# A minibinder against a Thiomonas Rap1a/Tai family immunity protein

The target was a Rap1a/Tai family immunity protein from Thiomonas.

Target sequence: MNILQRWRAIGGQKMGSKKLSFLFCITFFFFFFVNKSAQADSHELTTTNMYYTLKNINDLSYSFWQGYVEGVAETSPIYCPPAGNTVGQNVQIVVNWLGSHPKVWIMPPSIAASLALNDAYPCKNK

Starting binder sequence: SELMKKVEVELKKVYKKHVKDNPKVMKRVIKKIKNGEESQMTEEETQALIDLMQLFYDKLKELLA

A model of the two together, with the target as the first chain:
């Protein structure tokens, strides 16, 4: 009950960027400690689908996954891109990195995208 | 999968070590999260969570390289 109310607050815009970072960390913990199903064949939210969709700009789901990646980029407290960084650059970072790191594809797409982005532009001294 | 089980084990170790290394701040963080008081976290507490997130991502990069 309380956790569900907190999850709805993410979309409610009542929280600053630090609070969004908290929810991101909690989502990360929650996902790993609560979800034991290795097979999440529920409706295309997989790292595999993100990767193959973003490799093909003509894919009907391209804009969805582009927005997904940008949402991760804008909310991650550990992604520190330079000024002028664009959505297209974030997509390219994710696609290129996932292509060379296939073991990561077992992770949820939010974590996989965040790993790729953090690898390209980590925050100072980590 | 066996890889995912290893990931879970290793991330639990990272979490436990972070709590052991930062016992006072992490005790307050855990209590506030359990009580739904995340909005009351201080800058120090927020940074402790961000540090833990980075440690998790460092470990994931190691395990999934």
């Amino acid at each position: 009950m309380n956790i569900l109310q907190r999850w709805r607050a993410i979309g409610g815009q009542k929280m600053g960027s630090k609070k969004l970072s908290f929810l991101f960390c909690i989502t990360f913990f929650f996902f790993f400690f609560v979800n034991k199903s290795a097979q999440a064949d529920s409706h295309e939210l997989t790292t595999t689908n993100m990767y193959y969709t973003l490799k093909n700009i003509n894919d009907l789901s391209y804009s969805f996954w582009q927005g997904y990646v940008e949402g991760v980029a804008e909310t991650s407290p550990i992604y520190c891109p330079p000024a002028g960084n664009t959505v297209g650059q974030n997509v390219q970072i994710v696609v290129n990195w996932l292509g060379s790191h296939p073991k990561v594809w077992i992770m949820p797409p939010s974590i996989a995208a965040s790993l790729a982005l953090n690898d390209a532009y980590p925050c100072k001294n980590k | 999968s066996e890889l995912m089980k290893k990931v879970e084990v290793e991330l639990k170790k990272v979490y436990k070590k972070h709590v052991k290394d930062n016992p006072k701040v992490m005790k307050r963080v855990i209590k506030k999260i359990k009580n739904g008081e995340e909005s009351q976290m201080t800058e120090e507490e927020t940074q402790a969570l961000i540090d833990l997130m980075q440690l998790f991502y460092d470990k994931l990069k190691e395990l999934l390289a």

All structures and binding outcomes here were computed, with no measurements behind them.

## The binder's helices and the target's phenylalanines

There was reason to expect that Leu3Glu/Ser39Asp/Phe56Lys/Leu64Val weakened binding relative to the starting design. Binder Leu3 had rested on target Ile106, and binder Phe56 on target Phe28 and Phe29. No reliable pose emerged, but charges would plausibly suit these oily surfaces poorly.

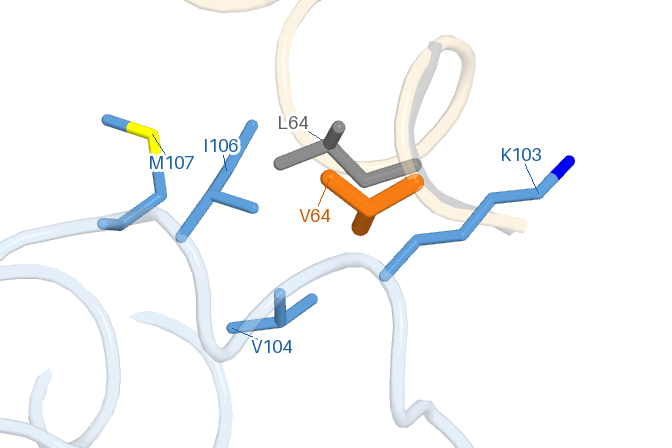
Leu64Val is overlaid on the earlier pose, with the old side chain gray, the new one orange, and target Lys103, Val104 and Met107 blue. Here and below, any dashes link polar atoms that lie close in one sampled model; the text goes by what most predictions agree on, which may be fewer bonds.

According to the model, Ser1Asp/Tyr15Phe/Ile33Leu/Leu60Phe likely diminished binding greatly. Binder Tyr15, Ile33 and Leu60 had met target Phe29, Ile26 and the Met107–Leu115 pair, respectively. The replacements were all hydrophobic, suggesting a problem of shape, although the complex was too uncertain to confirm it.

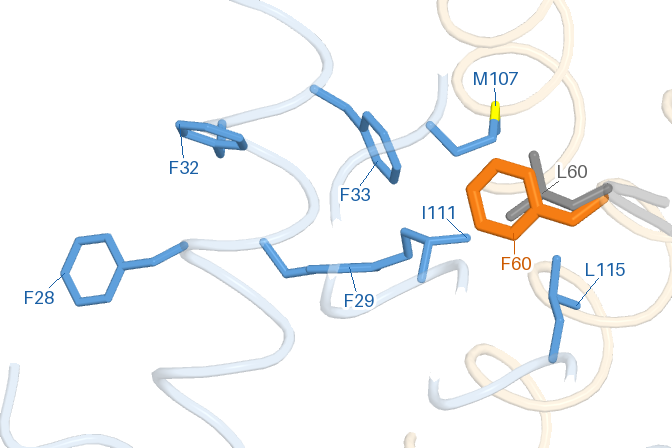
Leu60Phe is shown with target Phe32, Met107 and Leu115.

Next came Leu3Ala/Glu8Ile/Glu38Ile/Lys61Arg, predicted to bind far more loosely. Alanine offered less surface to target Ile106, and arginine may have altered binder Lys61's salt bridge to target Asp119. Without a dependable pose, both explanations remained conjecture.

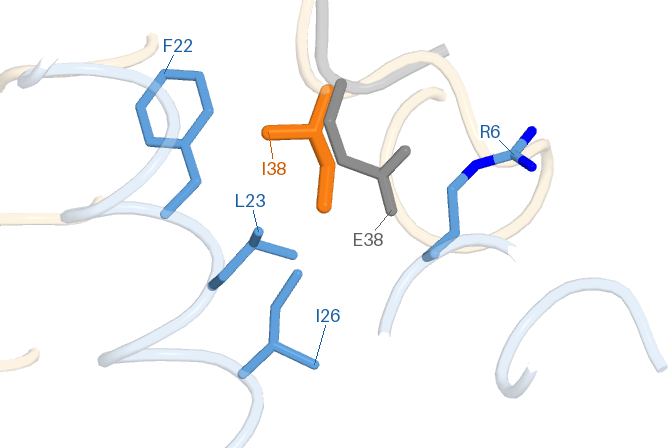
Glu38Ile is overlaid on the earlier pose near target Arg6, Leu23 and Ile26.

Glu8Arg/Ile50Val/Leu64Gln was expected to make binding much weaker, and its placement was unresolved. Binder Ile50 had covered target Pro77, while binder Leu64 lay against target Lys103, Val104 and Met107. Shortening one and making the other polar may have reduced hydrophobic burial. The starting design remained the current lead.

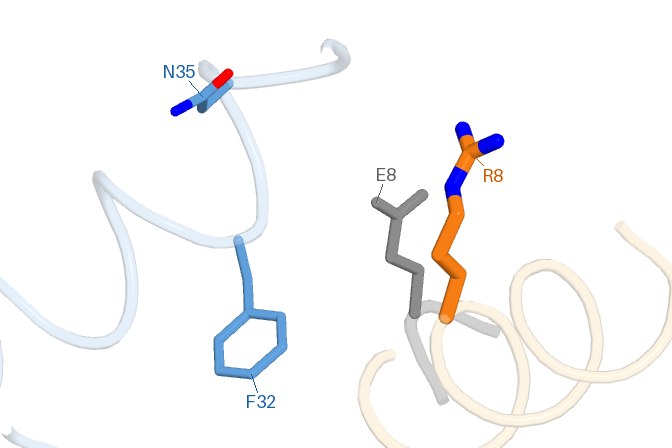
Glu8Arg is overlaid on the earlier pose near target Phe32 and Asn35.

The model indicated that Leu11Val/Thr46Val/Phe56Ile likely enhanced binding, and this design became the current lead. The old side chains had engaged target Phe32, Phe22 and the Phe28–Phe29 pair, whereas the new ones only grazed Phe33, Phe22 and Phe29. Binder Lys61 gained a hydrogen bond to target Asn118, but the lighter contacts at the edited sites did not explain the improvement.

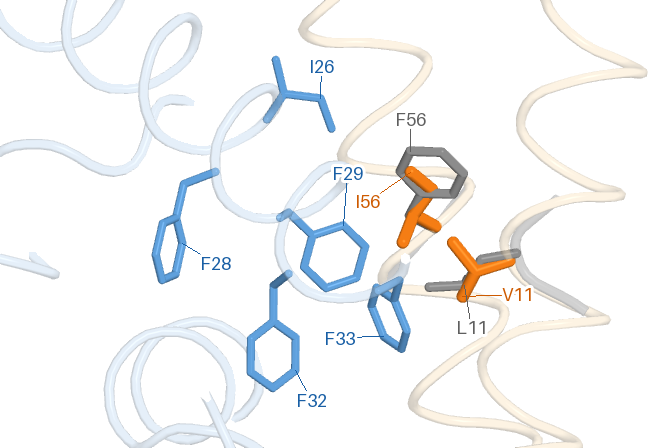
Leu11Val/Phe56Ile is shown with target Phe28, Phe29, Phe32 and Phe33.

## The middle of the binder's third helix

Lys17Glu/Leu49Ala/Leu55Pro/Tyr57Ile gave a tighter predicted binder and became the current lead. In a shifted pose, binder Ala49 settled against target Phe29. Binder Ile57 kept the tyrosine's contacts with target Ile78 and Leu115, lost Ser114, and added Phe28 and Asn118. Smaller side chains may have let the helix reseat, though Pro55, which made no steady contact, could also have bent it. No edit could be credited alone.

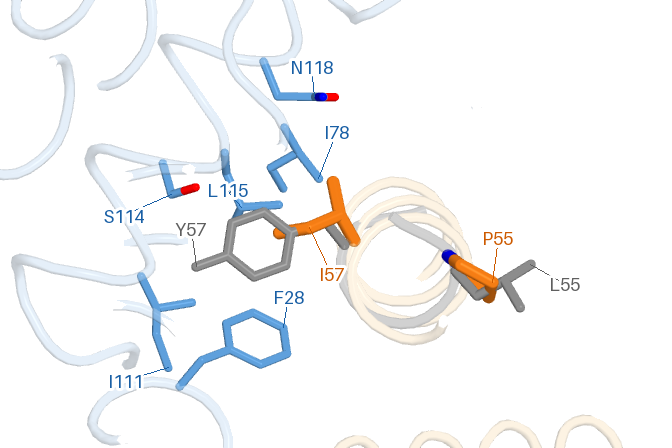
Tyr57Ile/Leu55Pro is shown with target Phe28, Ile78, Leu115 and Asn118.

There was reason to expect that Leu3Glu/Glu17Lys/Met53Leu/Asp58Glu made binding far weaker. Binder Leu53 lacked the methionine's contacts with target Phe29 and Ile78, perhaps because a branched chain reaches less far. Binder Glu3 only brushed target Ile106, and binder Gln54 lost its hydrogen bond to target Asn118.

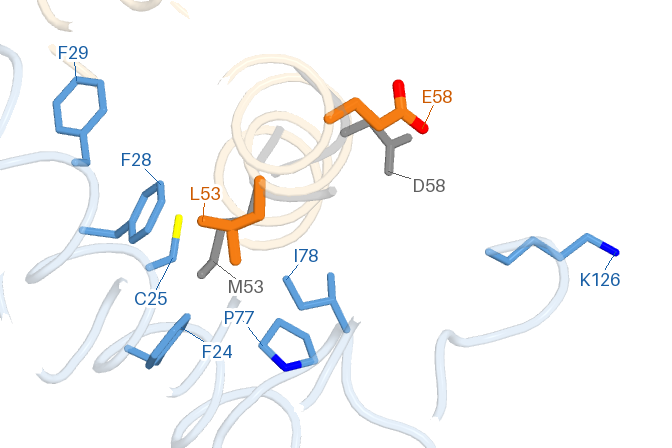
Met53Leu/Asp58Glu is shown with target Phe28, Phe29, Pro77 and Ile78.

## The binder's loop before the third helix

By the model's account, Ser39Trp likely enhanced binding, and it was carried into the current lead. Serine had scarcely reached target Phe22, whereas tryptophan lay against target Ile10 and Gln13, its broad ring probably burying additional surface. The pose shifted, giving binder Glu8 a salt bridge to target Lys36 and binder Val7 and Ile30 contacts with target Met107 and Val34. Some first-helix contacts with target phenylalanines were lost.

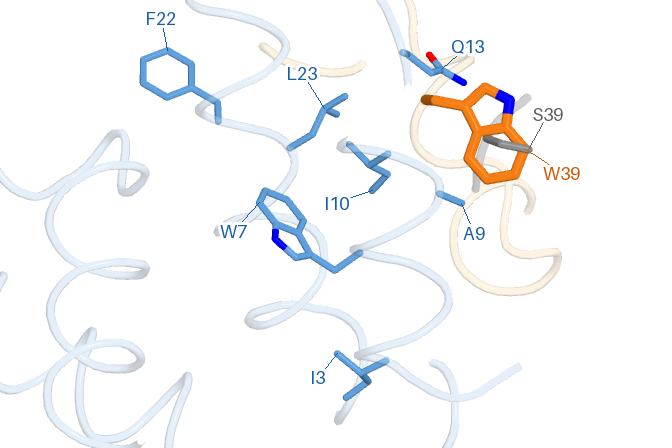
Ser39Trp is shown with target Ile10, Gln13 and Phe22.

## The hydrophobic face and its polar rim

Met4Ile/Lys34Gly/Lys61Leu produced a far looser predicted binder than the current lead. Binder Ile4 retained target Ile106 but lost Phe32 and Met107, and binder Gly34 gave up target Val34. Binder Leu61 still met target Leu115 but could not reproduce lysine's salt bridge to Asp119 or hydrogen bond to Asn118.

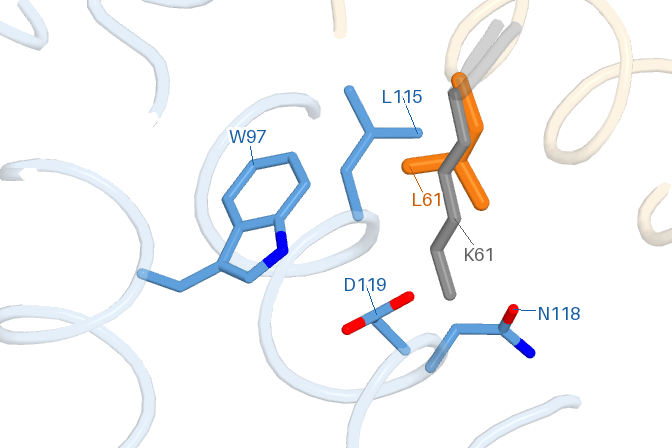
Lys61Leu is shown with target Trp97, Leu115, Asn118 and Asp119.

Glu8Met/Glu43Gln/Leu52Pro/Ile57Tyr was expected to weaken binding greatly. The binder adopted a different pose, with Tyr57 against target Leu45, away from Ile78 and Leu115. Losing the salt bridge to target Lys36 may have contributed, as may replacing a helical leucine that met target Phe30 with proline.

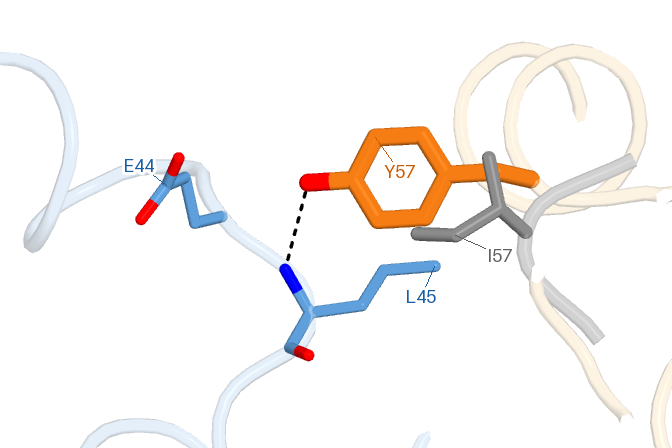
Ile57Tyr is shown near target Glu44 and Leu45, with the old binder overlaid on the new pose.

The model suggested that Ile30Met/Met41Ile/Leu60Ala/Leu64Phe diminished binding sharply, and it offered no trustworthy pose. Alanine at binder position 60 may have left a gap over target Leu115, while a rigid ring at 64 may have fitted poorly against target Lys103, Val104 and Met107.

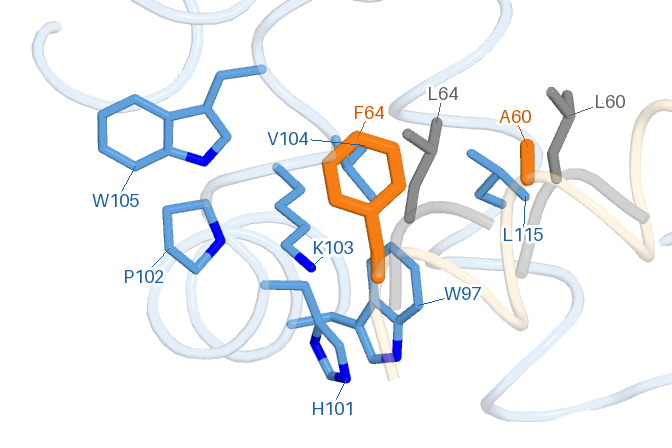
Leu64Phe/Leu60Ala is overlaid on the earlier pose near target Lys103, Val104 and Leu115.

With Ile33Met/Met41Lys/Ile50Ala/Leu52Pro, predicted binding was far looser and the pose uncertain. Binder Ile33 had nestled against target Phe30, Phe31 and Val34, and binder Ile50 against target Phe22 and Pro77. Reshaping one and truncating the other probably cost packing, and Pro52 may have distorted the helix.

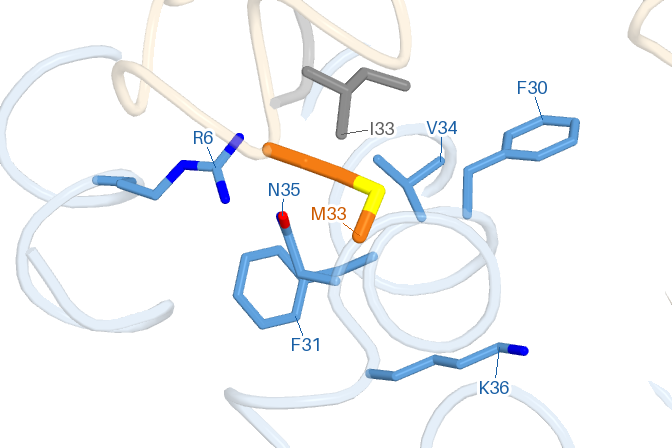
Ile33Met is overlaid on the earlier pose near target Phe30, Phe31 and Val34.

## The patch around target Pro77 and Ile78

There were grounds to expect that Val11Leu/Trp39Asp/Met53Glu/Ile57Met made binding much weaker. The pose shifted, and binder Asp39 lost the tryptophan's hold on target Ile10 and Gln13. Binder Glu53 sat against target Phe24, Cys25 and Pro77, where burying a carboxylate would probably be costly.

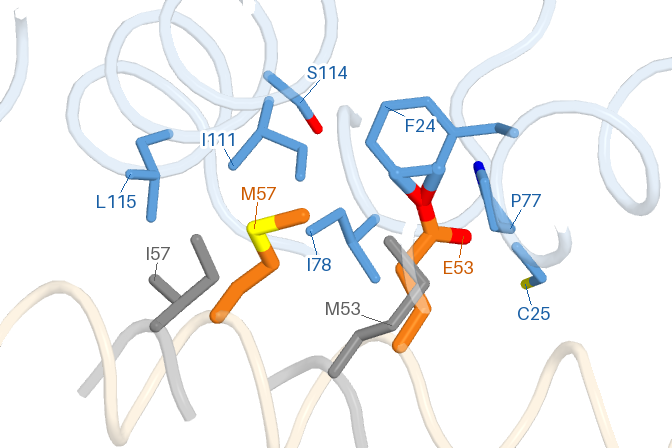
Ile57Met/Met53Glu is shown with target Phe24, Pro77, Ile78 and Leu115.

According to the model, Val11Met/Lys34Ser/Glu38Thr/Met53Phe likely reduced binding greatly. No pose was dependable, but threonine could not preserve binder Glu38's salt bridge to target Arg6. Phenylalanine may also have been too rigid for the space binder Met53 filled among target Phe29, Phe30, Pro77 and Ile78.

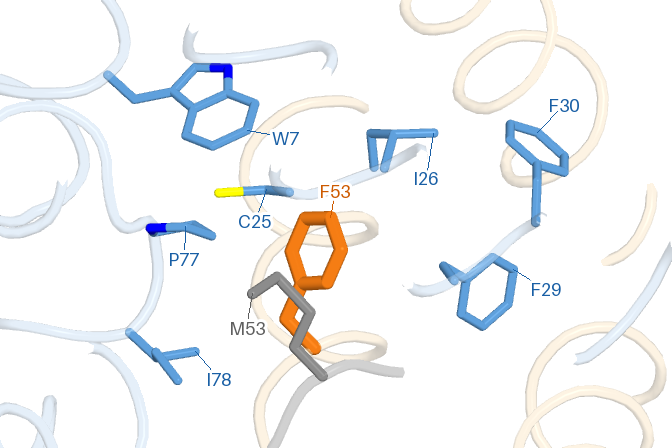
Met53Phe is shown with target Phe29, Phe30, Pro77 and Ile78.

## The surface around target Met107 and Leu115

Gly36Trp/Val46Ile/Leu60Met/Leu64Met yielded a far looser predicted binder that could not be placed reliably. Binder Leu60 and Leu64 had met target Leu115 and the Met107 patch, where methionines may have fitted less snugly. Replacing glycine could also have strained the binder's loop near target Arg6.

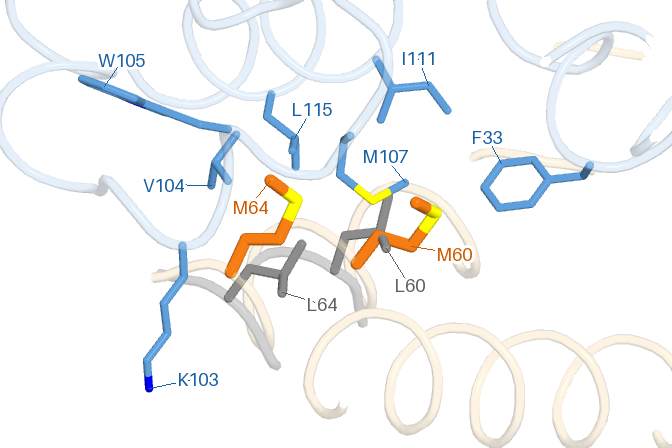
Leu60Met/Leu64Met is overlaid on the earlier pose near target Val104, Met107 and Leu115.

Met4Trp/Ile33Gln/Thr42Asp was expected to make binding far weaker. In a shifted pose, binder Trp4 kept target Ile106 and Met107 but traded Phe32 for Lys36. Binder Gln33 met target Ile26, losing the isoleucine's contacts with Phe30, Phe31 and Val34 and its backbone hydrogen bond to Arg6. A polar amide probably suited that hydrophobic cluster poorly.

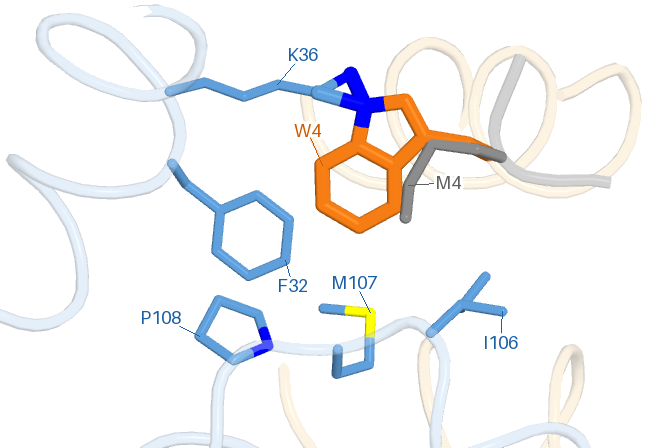
Met4Trp is shown with target Phe32, Lys36, Ile106 and Met107.

The model indicated that Met4Tyr/Ile33Glu/Lys61Phe/Ala65Thr likely diminished binding severely. The geometry was unresolved, but the edits added a charge where binder Ile33 had met hydrophobic residues and removed the charge that paired with target Asp119. Either could have contributed.

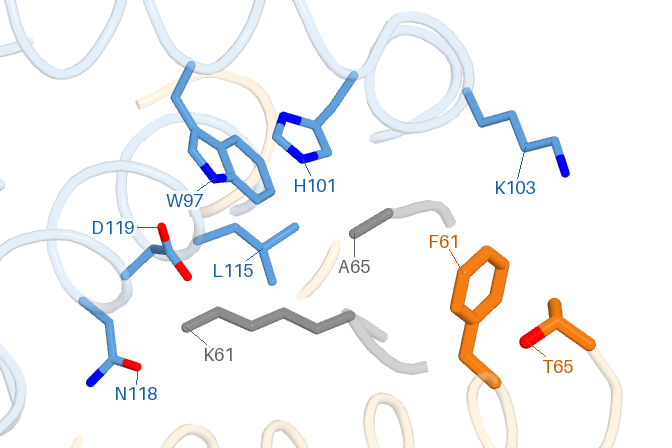
Lys61Phe/Ala65Thr is overlaid on the earlier pose near target Trp97, His101 and Asp119.

## The whole interface

The best design combined Leu11Val/Thr46Val/Phe56Ile, Lys17Glu/Leu49Ala/Leu55Pro/Tyr57Ile and Ser39Trp. Its interface was modelled with confidence, and its predicted binding was far better than the starting design's.

Final binder sequence: SELMKKVEVEVKKVYKEHVKDNPKVMKRVIKKIKNGEEWQMTEEEVQAAIDLMQPIIDKLKELLA

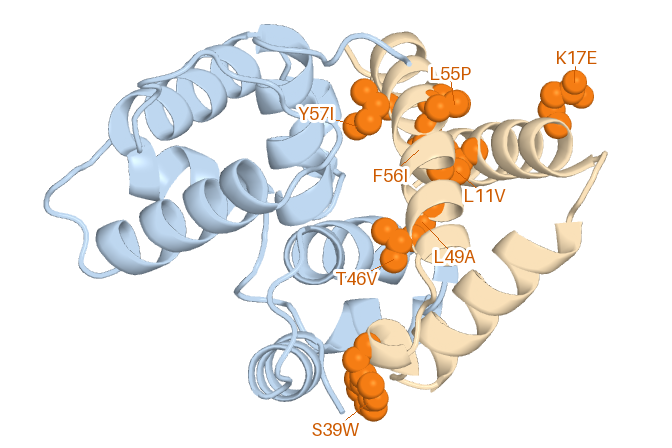
The final complex shows the target in pale blue and the binder in pale orange, with side chains changed from the start as orange spheres.

The predictions favored a largely aliphatic binder face against the target's phenylalanine-rich helix and neighboring patches. Binder Ile33, Leu52, Met53, Ile56 and Ile57 covered the region around target Phe29, Phe30 and Ile78, while binder Met4, Leu60 and Leu64 covered target Met107 and Leu115. Tryptophan at binder position 39, against target Ile10 and Gln13, was the only gain traced to a single edit. At the rim, the favored design paired binder Glu8, Glu38 and Lys61 with target Lys36, Arg6 and Asp119.

The predictions disfavored designs that put charges on hydrophobic patches, removed those salt bridges, or replaced binder Met4, Ile33, Met53, Leu60 or Leu64, even with other hydrophobic residues. Proline was tolerated at binder position 55, off the interface, but at the contacting position 52 it appeared only in designs predicted to bind far more weakly. These cautions all came from combined edits, so each position's share remained an inference.